# Side-chain preferences of a nanobody modelled against a plasmid stabilization system protein

The surface covered by the nanobody consists of two helices and the neighbouring N-terminal strand of a bacterial plasmid stabilization system protein. It presents a patch of aromatic side chains bordered by lysines and glutamates.

Target sequence: MREISFSSSFKRSFKKRIKGNVDLEAKFWQKVERFTADPFDQSLKTHKLSGKLDELWSFSVDYDARVLFYFTDEGNAVFVDIGSHDEVY

Starting nanobody sequence: EVQLVESGGGLVQPGGSLTLSCAASGSLSGVIYTAWYRQAPGKKRELVAGIFNDELISYADSVKGRFTISRDNAKNSVYLQMNSLRAEDTAVYYCAVLARSYGLRWHWGQGTLVTVSS

Folding the sequences together gives this model.
């Protein structure tokens, strides 16, 4: 199984984003389960970012929230940010 | 492989308190997310409180200020202190964890019933 790590920047953004929004928090953890089974599951709408990149990808938590992450050389994932479409792009 | 067993549910008067406990059959070290969910009759299961990575705690707005989640890794146990209980808190409460060592899959307890009634 692929391991997932959460950066300090992700934890800060997650705290801000989910404060008072347990529905989003619950959706996030459901998506994490899917992500560990298959990061490219169609429900995640995973795509690679372009432009400024250190091989960053994103996947969807819900309509207005996405997670930014990258893959390590070992094939694990590091989540680095979560936010709205405008906040993370 | 981790098994979770809830206890501490029961009948309580409005304004009363209960402490729910959740005993894990294995170590909770390395657990990413620990949570209490609840499901009232005819309703969808909802997140009540969660602990992310032993440091970030969140609560549903409906319980904020009244409920406290905690975890004791030495006892492999998770707790939910419920104060100022109301009729709308009546539900089956479930302990849940998301653990790396089990493929980042959810592990759920059997549930413990809390009834708040005069």
């Amino acid at each position: 199984m692929r391991e997932i790590s959460f950066s300090s920047s992700f934890k800060r953004s997650f705290k801000k984003r989910i404060k008072g929004n347990v529905d989003l928090e619950a959706k996030f953890w459901q998506k994490v389960e899917r992500f560990t089974a298959d990061p490219f599951d169609q429900s995640l709408k995973t795509h690679k970012l372009s432009g400024k990149l250190d091989e960053l990808w994103s996947f969807s938590v819900d309509y207005d929230a996405r997670v930014l992450f990258y893959f390590t050389d070992e094939g694990n994932a590091v989540f680095v940010d979560i936010g709205s479409h405008d906040e993370v792009y | 492989e981790v098994q979770l067993v809830e206890s501490g549910g029961g009948l309580v008067q409005p304004g009363g308190s209960l402490t729910l406990s959740c005993a894990a059959s294995g170590s909770l070290s390395g657990v990413i997310y620990t949570a209490w969910y609840r499901q009232a009759p005819g309703k969808k299961r909802e997140l009540v409180a969660g602990i992310f990575n032993d440091e970030l705690i969140s609560y549903a707005d409906s319980v904020k200020g009244r409920f406290t989640i905690s975890r004791d890794n030495a006892k492999n146990s998770v707790y939910l202190q419920m104060n100022s209980l109301r009729a709308e808190d009546t539900a089956v409460y479930y302990c849940a964890v998301l653990a790396r060592s089990y493929g980042l899959r959810w592990h759920w307890g059997q549930g413990t019933l809390v009834t708040v009634s005069s």

Residues are numbered sequentially along each chain, not by an antibody scheme. All structures and outcomes are computed, so each shift in binding is a prediction rather than a measurement. Each round compares a variant with the reference, the best design up to that point.

## Round 1: p.Phe52Leu

In the starting design, Phe52 of CDR2 rests against the target's Phe6, Phe10, Phe14 and Trp29. With leucine in its place, the modelled interface deteriorates, and the change is set aside. No reliable pose emerges, but leucine probably lacks the flat face that suits these aromatic neighbours.

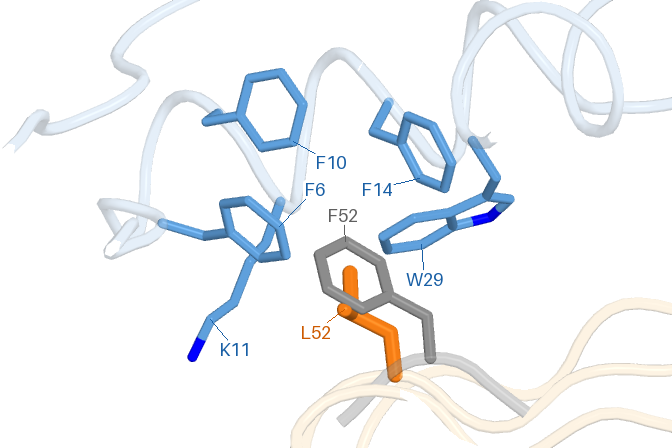
The p.Phe52Leu site, with the old side chain in gray, the new one in orange, and target residues Phe6, Phe10, Lys11, Phe14 and Trp29 in blue. Here and below, any dashes link polar atoms that lie close in one sampled model; the discussion ignores those that don't recur across predictions.

## Round 2: p.Tyr33Arg

Arginine replaces Tyr33 of CDR1, which hydrogen-bonds to the target's Glu25 and lies against its Trp29. The modelled interface deteriorates, so tyrosine stays. The variant cannot be placed with confidence; any attraction between arginine and Glu25 apparently fails to compensate for the missing ring.

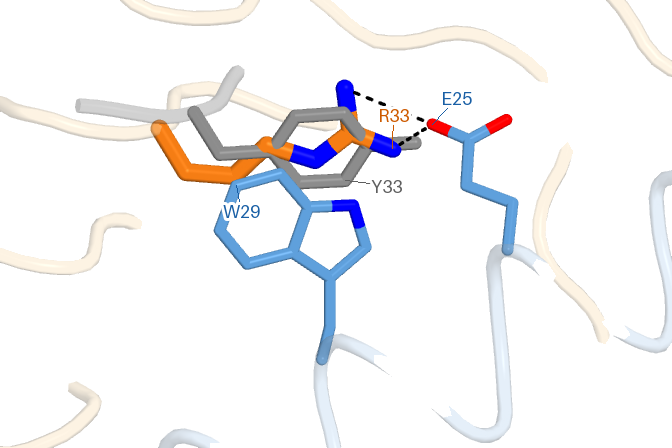
The p.Tyr33Arg change beside target residues Glu25 and Trp29.

## Round 3: p.Tyr102Gly

Tyr102 of CDR3, which has no consistent contact with the target, becomes glycine. The modelled interface improves, and this variant becomes the reference. Gly102 only grazes the target's Met1. Elsewhere, framework Leu47 gains contact with target Ala26, while Ile32 of CDR1 loses target Trp29. These contacts do not clearly explain the gain, although shedding an unengaged ring may help the loop settle.

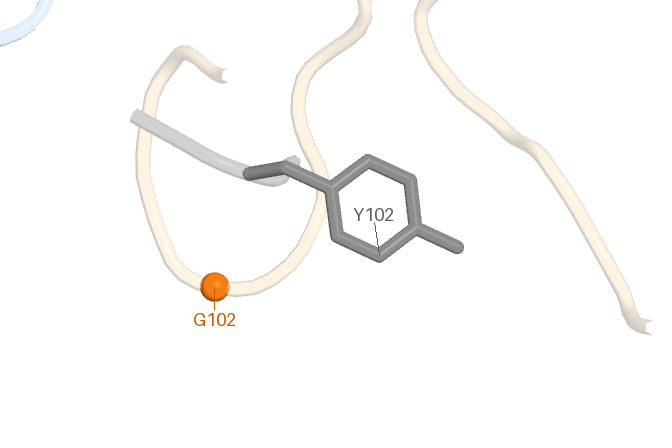
The p.Tyr102Gly site, with the old binder laid onto the new pose and no target residue near enough to draw.

## Round 4: p.Phe52Ile

Isoleucine is substituted for the CDR2 phenylalanine that meets target Phe6, Phe10, Phe14 and Trp29. The modelled interface deteriorates sharply, and Phe52 is kept. With no dependable pose to inspect, one can only infer that a shorter, β-branched side chain fits this aromatic cluster poorly.

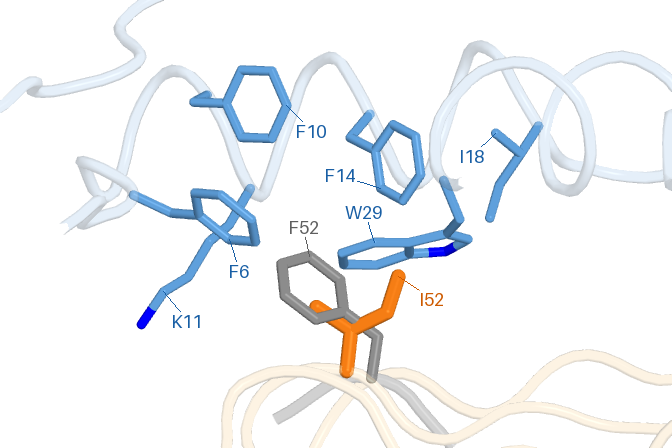
The p.Phe52Ile change among target residues Phe6, Phe10, Lys11, Phe14, Ile18 and Trp29.

## Round 5: p.Tyr33Val

The binder's Tyr33, bonded to target Glu25 and resting on target Trp29, is changed to valine. A large deterioration of the modelled interface follows, and the reference stands. The pose is uncertain, but valine is presumably too short to cover the tryptophan, and its side chain cannot form hydrogen bonds.

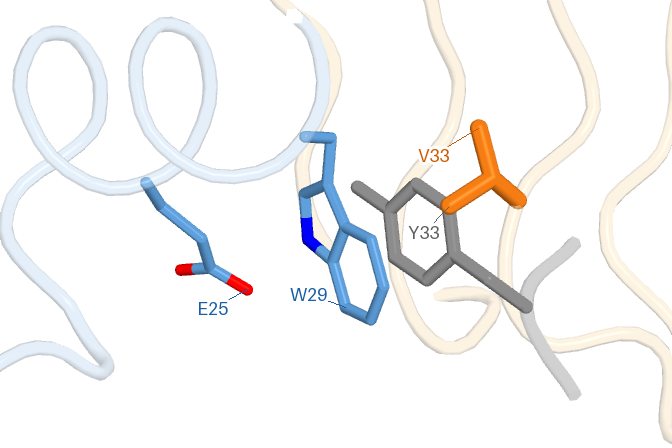
Target residues Glu25 and Trp29 at the p.Tyr33Val site.

## Round 6: p.Leu56Asp

Leu56 of CDR2 lies along Lys15 in the target's first helix. When it becomes aspartate, the modelled interface deteriorates, so leucine is retained. No trustworthy pose is obtained. A negative charge might seem suited to a lysine, but this contact may depend more on the lysine's hydrocarbon stem than on its charged tip.

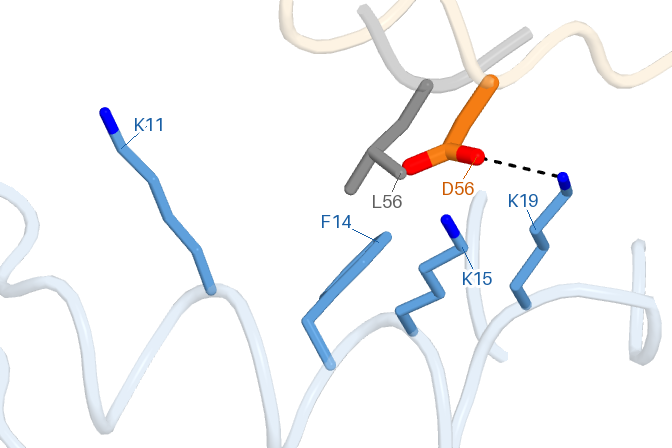
The p.Leu56Asp change with target residues Lys11, Phe14, Lys15 and Lys19.

## Round 7: p.Tyr33Thr

Threonine takes the place of Tyr33, the CDR1 partner of target Glu25 and Trp29. The modelled interface deteriorates markedly, and the change is dropped. Although the binder's placement is unresolved, the result suggests that a hydroxyl close to the backbone cannot substitute for one carried on a ring.

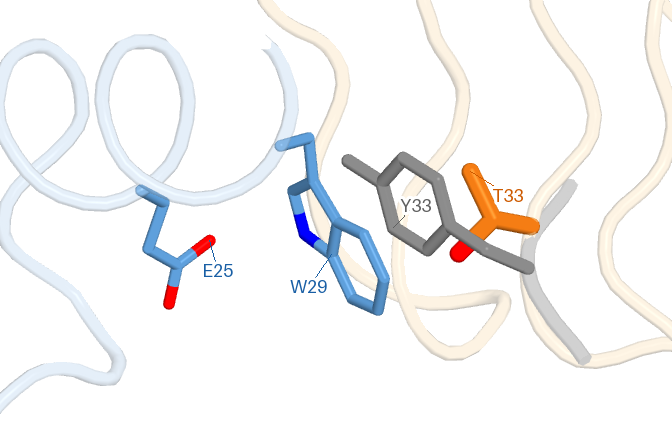
The p.Tyr33Thr site with target residues Glu25 and Trp29.

## Round 8: p.Phe52Met

This round puts methionine where the binder's Phe52 touches target Phe6, Phe10, Phe14 and Trp29. The modelled interface deteriorates greatly, leaving the reference as it is. No convincing pose is found. Methionine is nonpolar and adaptable, so hydrophobicity alone seems insufficient here.

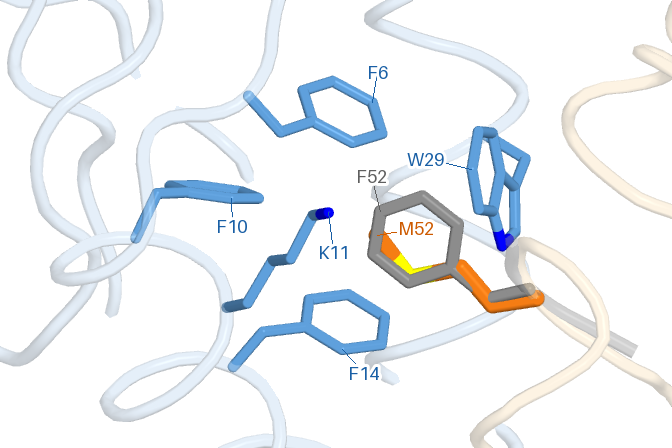
The p.Phe52Met change among target residues Phe6, Phe10, Lys11, Phe14 and Trp29.

## Round 9: p.Leu104Thr

Leu104 of CDR3, which leans on Ile4 in the target's N-terminal strand, is replaced by threonine. The modelled interface improves substantially, and the change is carried forward alongside Gly102.

Thr104 lies against target Glu3 and Ile4. Its backbone hydrogen-bonds to the backbone of Arg2 and to Glu3, while its hydroxyl bonds to Glu3 and the backbone of Ile4. A small polar residue probably satisfies groups along the strand that leucine's side chain cannot. Elsewhere, binder Asn53 gains contact with target Lys11, Tyr33 loses its bond to target Glu25, and Leu47 parts from target Val22 and Glu25.

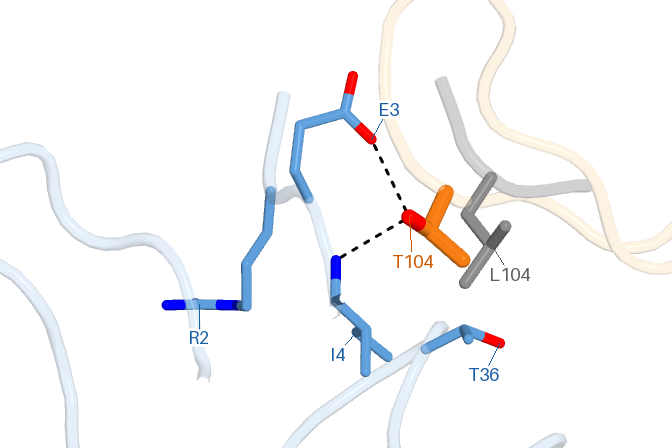
The p.Leu104Thr change beside target residues Arg2, Glu3, Ile4 and Thr36.

## Round 10: p.Gly102Arg

Gly102 of CDR3 only brushes target Met1 and Glu3. With arginine there, the modelled interface is essentially unchanged, and glycine stays. Arg102 makes the same marginal contacts, while binder Leu47 regains target Glu25. Since a long side chain is tolerated, the earlier gain here may owe more to removing tyrosine than to introducing glycine.

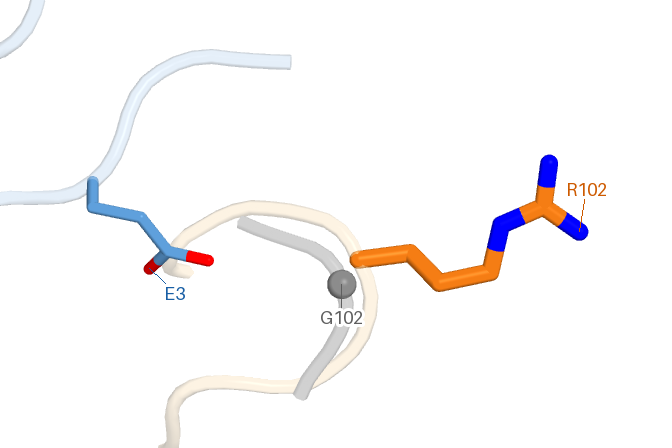
The p.Gly102Arg site with target residue Glu3.

## Round 11: p.Tyr33Leu

In the present reference, binder Tyr33 both rests on and hydrogen-bonds to target Trp29. Changing it to leucine makes the modelled interface deteriorate severely, so tyrosine is kept. The variant has no reliable pose; an aliphatic side chain probably reproduces neither the ring contact nor the polar one.

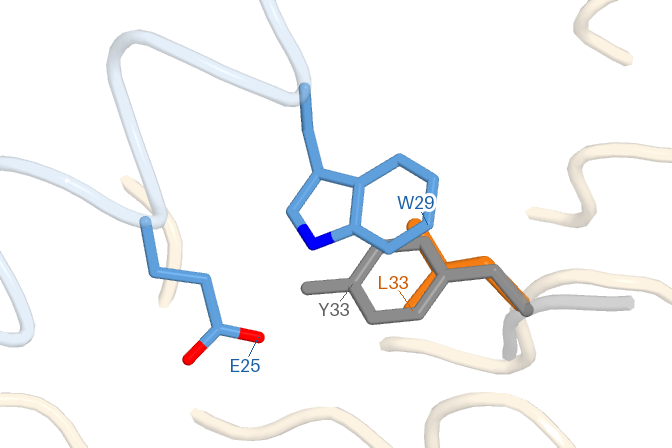
The p.Tyr33Leu variant laid onto the earlier design's pose, with target residues Glu25 and Trp29.

## Round 12: p.Trp106Glu

Glutamate replaces Trp106 of CDR3, which covers Trp29 and Glu33 on the target's second helix. The modelled interface deteriorates sharply, and the variant is discarded. The nanobody adopts a different pose, in which Glu106 meets target Gly51, Lys52 and Leu53 and hydrogen-bonds to the Lys52 backbone. Losing a ring and bringing negative charge near Glu33 plausibly disfavors the original arrangement.

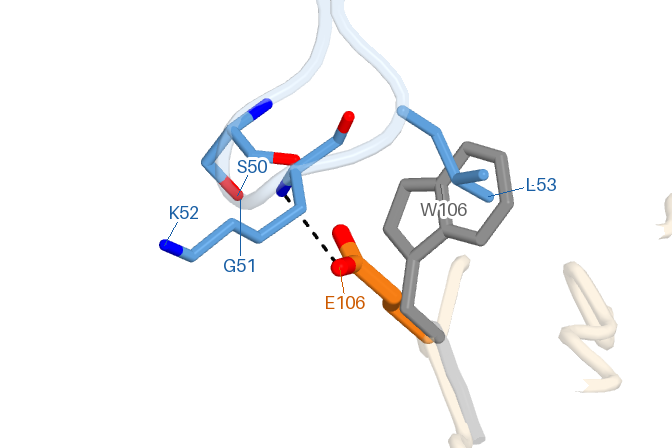
The p.Trp106Glu site, with the old binder laid onto the new pose beside target residues Ser50, Gly51, Lys52 and Leu53.

## Round 13: p.Tyr33Ile

Binder Tyr33, with its ring contact and hydrogen bond to target Trp29, becomes isoleucine. The reference is retained, as the modelled interface deteriorates strongly. No pose can be assigned with confidence, but branched nonpolar bulk appears a poor replacement for a phenol ring.

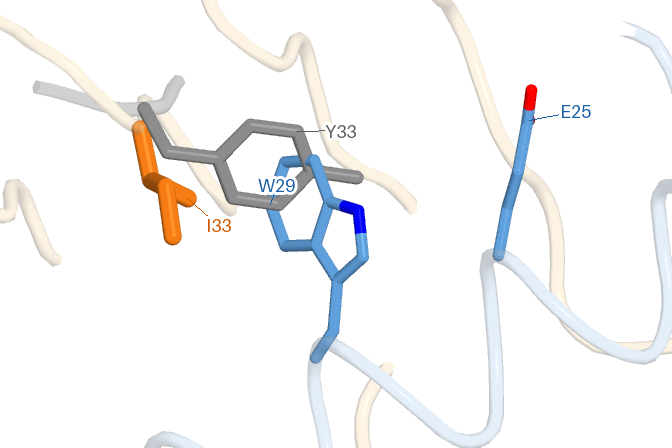
The p.Tyr33Ile change beside target residues Glu25 and Trp29.

## Round 14: p.Thr104Ser

Serine removes the methyl group of binder Thr104, which hydrogen-bonds along target Arg2, Glu3 and Ile4. The modelled interface deteriorates, and threonine remains. Ser104 keeps the packing contacts and the bonds to the Arg2 and Ile4 backbones, but loses those to Glu3. The methyl group may help fill the site and orient the hydroxyl.

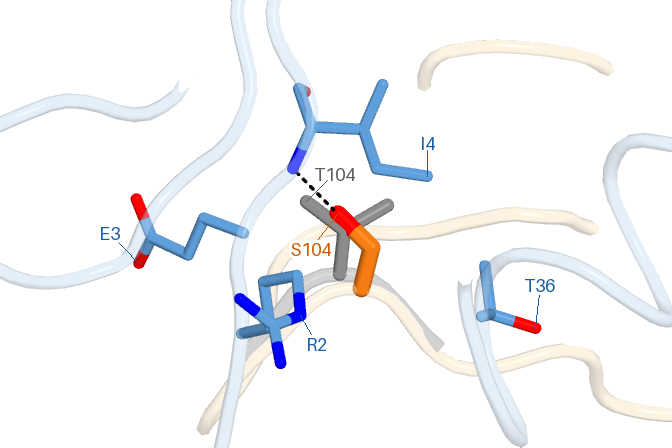
The p.Thr104Ser site with target residues Arg2, Glu3, Ile4 and Thr36.

## Round 15: p.Trp106Phe

Trp106 of CDR3, lying over target Trp29 and Glu33, is exchanged for phenylalanine. The modelled interface improves, giving a new reference. Phe106 keeps both partners and adds target Val32. Binder Leu47 recovers target Val22 and Glu25, while binder Arg105 loses target Met1. The smaller ring probably sits more snugly against the helix while preserving aromatic contact.

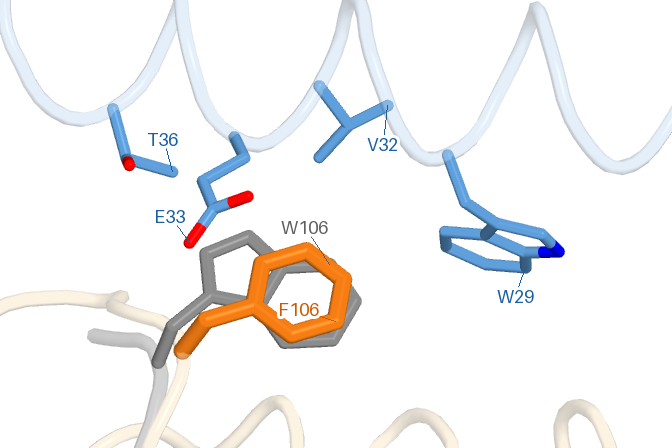
The p.Trp106Phe change with target residues Trp29, Val32, Glu33 and Thr36.

## Round 16: p.Thr104Gly

Glycine is introduced at binder position 104, where threonine bonds to target Arg2, Glu3 and Ile4. The modelled interface deteriorates by a wide margin, and the change is rejected. Gly104 merely skims those residues and target Thr36. Hydrogen bonds also disappear from binder Tyr33, Arg100 and Gly103 to target Trp29, Ile4 and Glu3, respectively, suggesting that threonine steadies more than its own site.

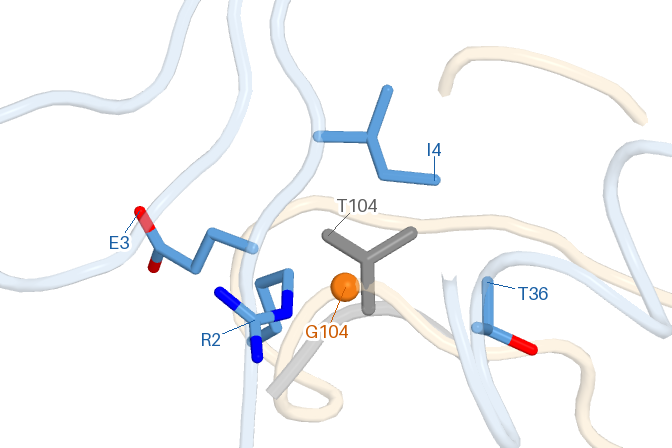
Target residues Arg2, Glu3, Ile4 and Thr36 around p.Thr104Gly.

## Round 17: p.Phe52Trp

Tryptophan replaces binder Phe52 amid target Phe6, Phe10, Phe14 and Trp29. The modelled interface deteriorates, so phenylalanine stays. Trp52 retains these neighbours and reaches target Lys11 and Lys15, and binder Glu55 gains a salt bridge to Lys15. However, binder Tyr33 loses its bond to Trp29, while Leu47 and Asn53 lose target Val22 and Lys11, respectively. The larger ring may gain its contacts by displacing those around it.

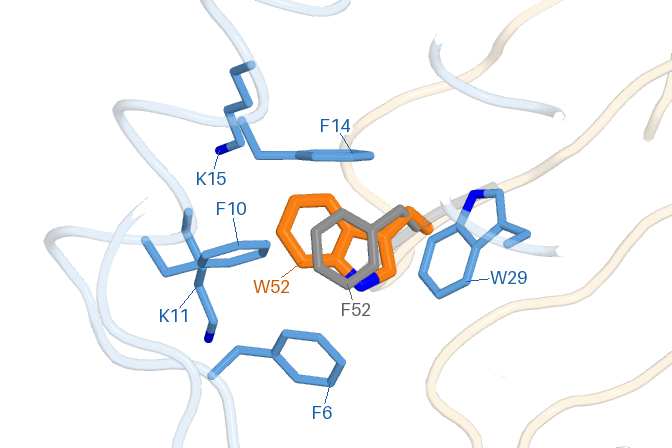
The p.Phe52Trp change among target residues Phe6, Phe10, Lys11, Phe14, Lys15 and Trp29.

## Round 18: p.Arg100Tyr

Arg100 of CDR3 lies against target Glu3 and hydrogen-bonds to the backbone of target Ile4. Tyrosine leaves the modelled interface about level and is not adopted. Tyr100 keeps the Glu3 contact without the Ile4 bond, and binder Gly103 and Thr104 lose their bonds to Glu3. The contacts do not explain the neutral outcome, though these particular bonds may be dispensable.

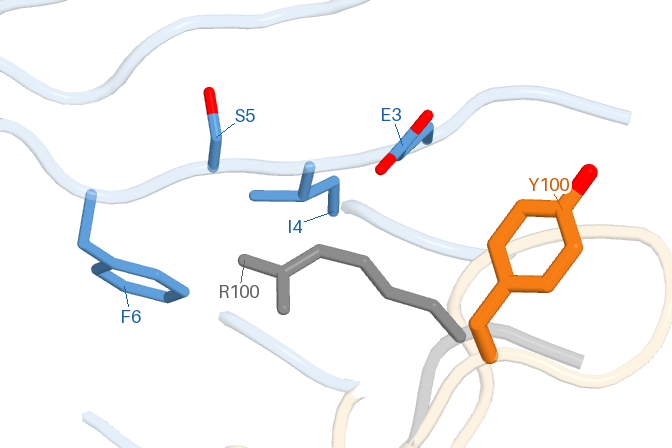
The p.Arg100Tyr site with target residues Glu3, Ile4, Ser5 and Phe6.

## Round 19: p.Tyr59Phe

Tyr59 of CDR2, in glancing contact with target Val22, becomes phenylalanine. The modelled interface holds steady, and the reference is kept. Phe59 is equally peripheral, so the hydroxyl probably contributes little. Binder Phe52 loses contact with target Phe10 at no evident cost.

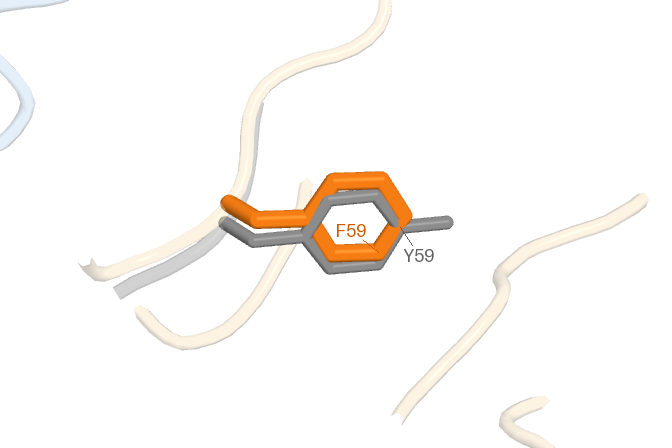
The p.Tyr59Phe site, with no target residue close enough to draw.

## The best design and what the predictions favor

The best design combines p.Tyr102Gly/p.Leu104Thr/p.Trp106Phe. Its interface is modelled with confidence and is greatly improved over that of the starting nanobody.

Final sequence: EVQLVESGGGLVQPGGSLTLSCAASGSLSGVIYTAWYRQAPGKKRELVAGIFNDELISYADSVKGRFTISRDNAKNSVYLQMNSLRAEDTAVYYCAVLARSGGTRFHWGQGTLVTVSS

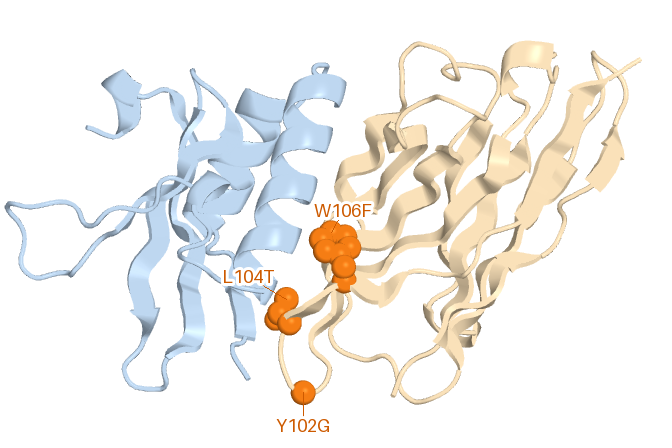
The whole final complex, with the target in pale blue, the binder in pale orange and the side chains that differ from the start as orange spheres.

Against the target's aromatic patch and helices, the predictions favor rings of particular sizes: tyrosine at binder position 33 and phenylalanine at 52 and 106, all converging on target Trp29. Along the N-terminal strand they favor threonine at 104, which combines compact packing with hydrogen bonds to the target's backbone. Binder Leu56 adds nonpolar contact with target Phe14 and Lys15, whereas positions 59, 100 and 102 allow some variation.

The predictions argue against aliphatic residues at 33 or 52, arginine or threonine at 33, tryptophan at 52 or 106, and acidic residues at 56 or 106. They also disfavor tyrosine at 102, and leucine, serine or glycine in place of Thr104.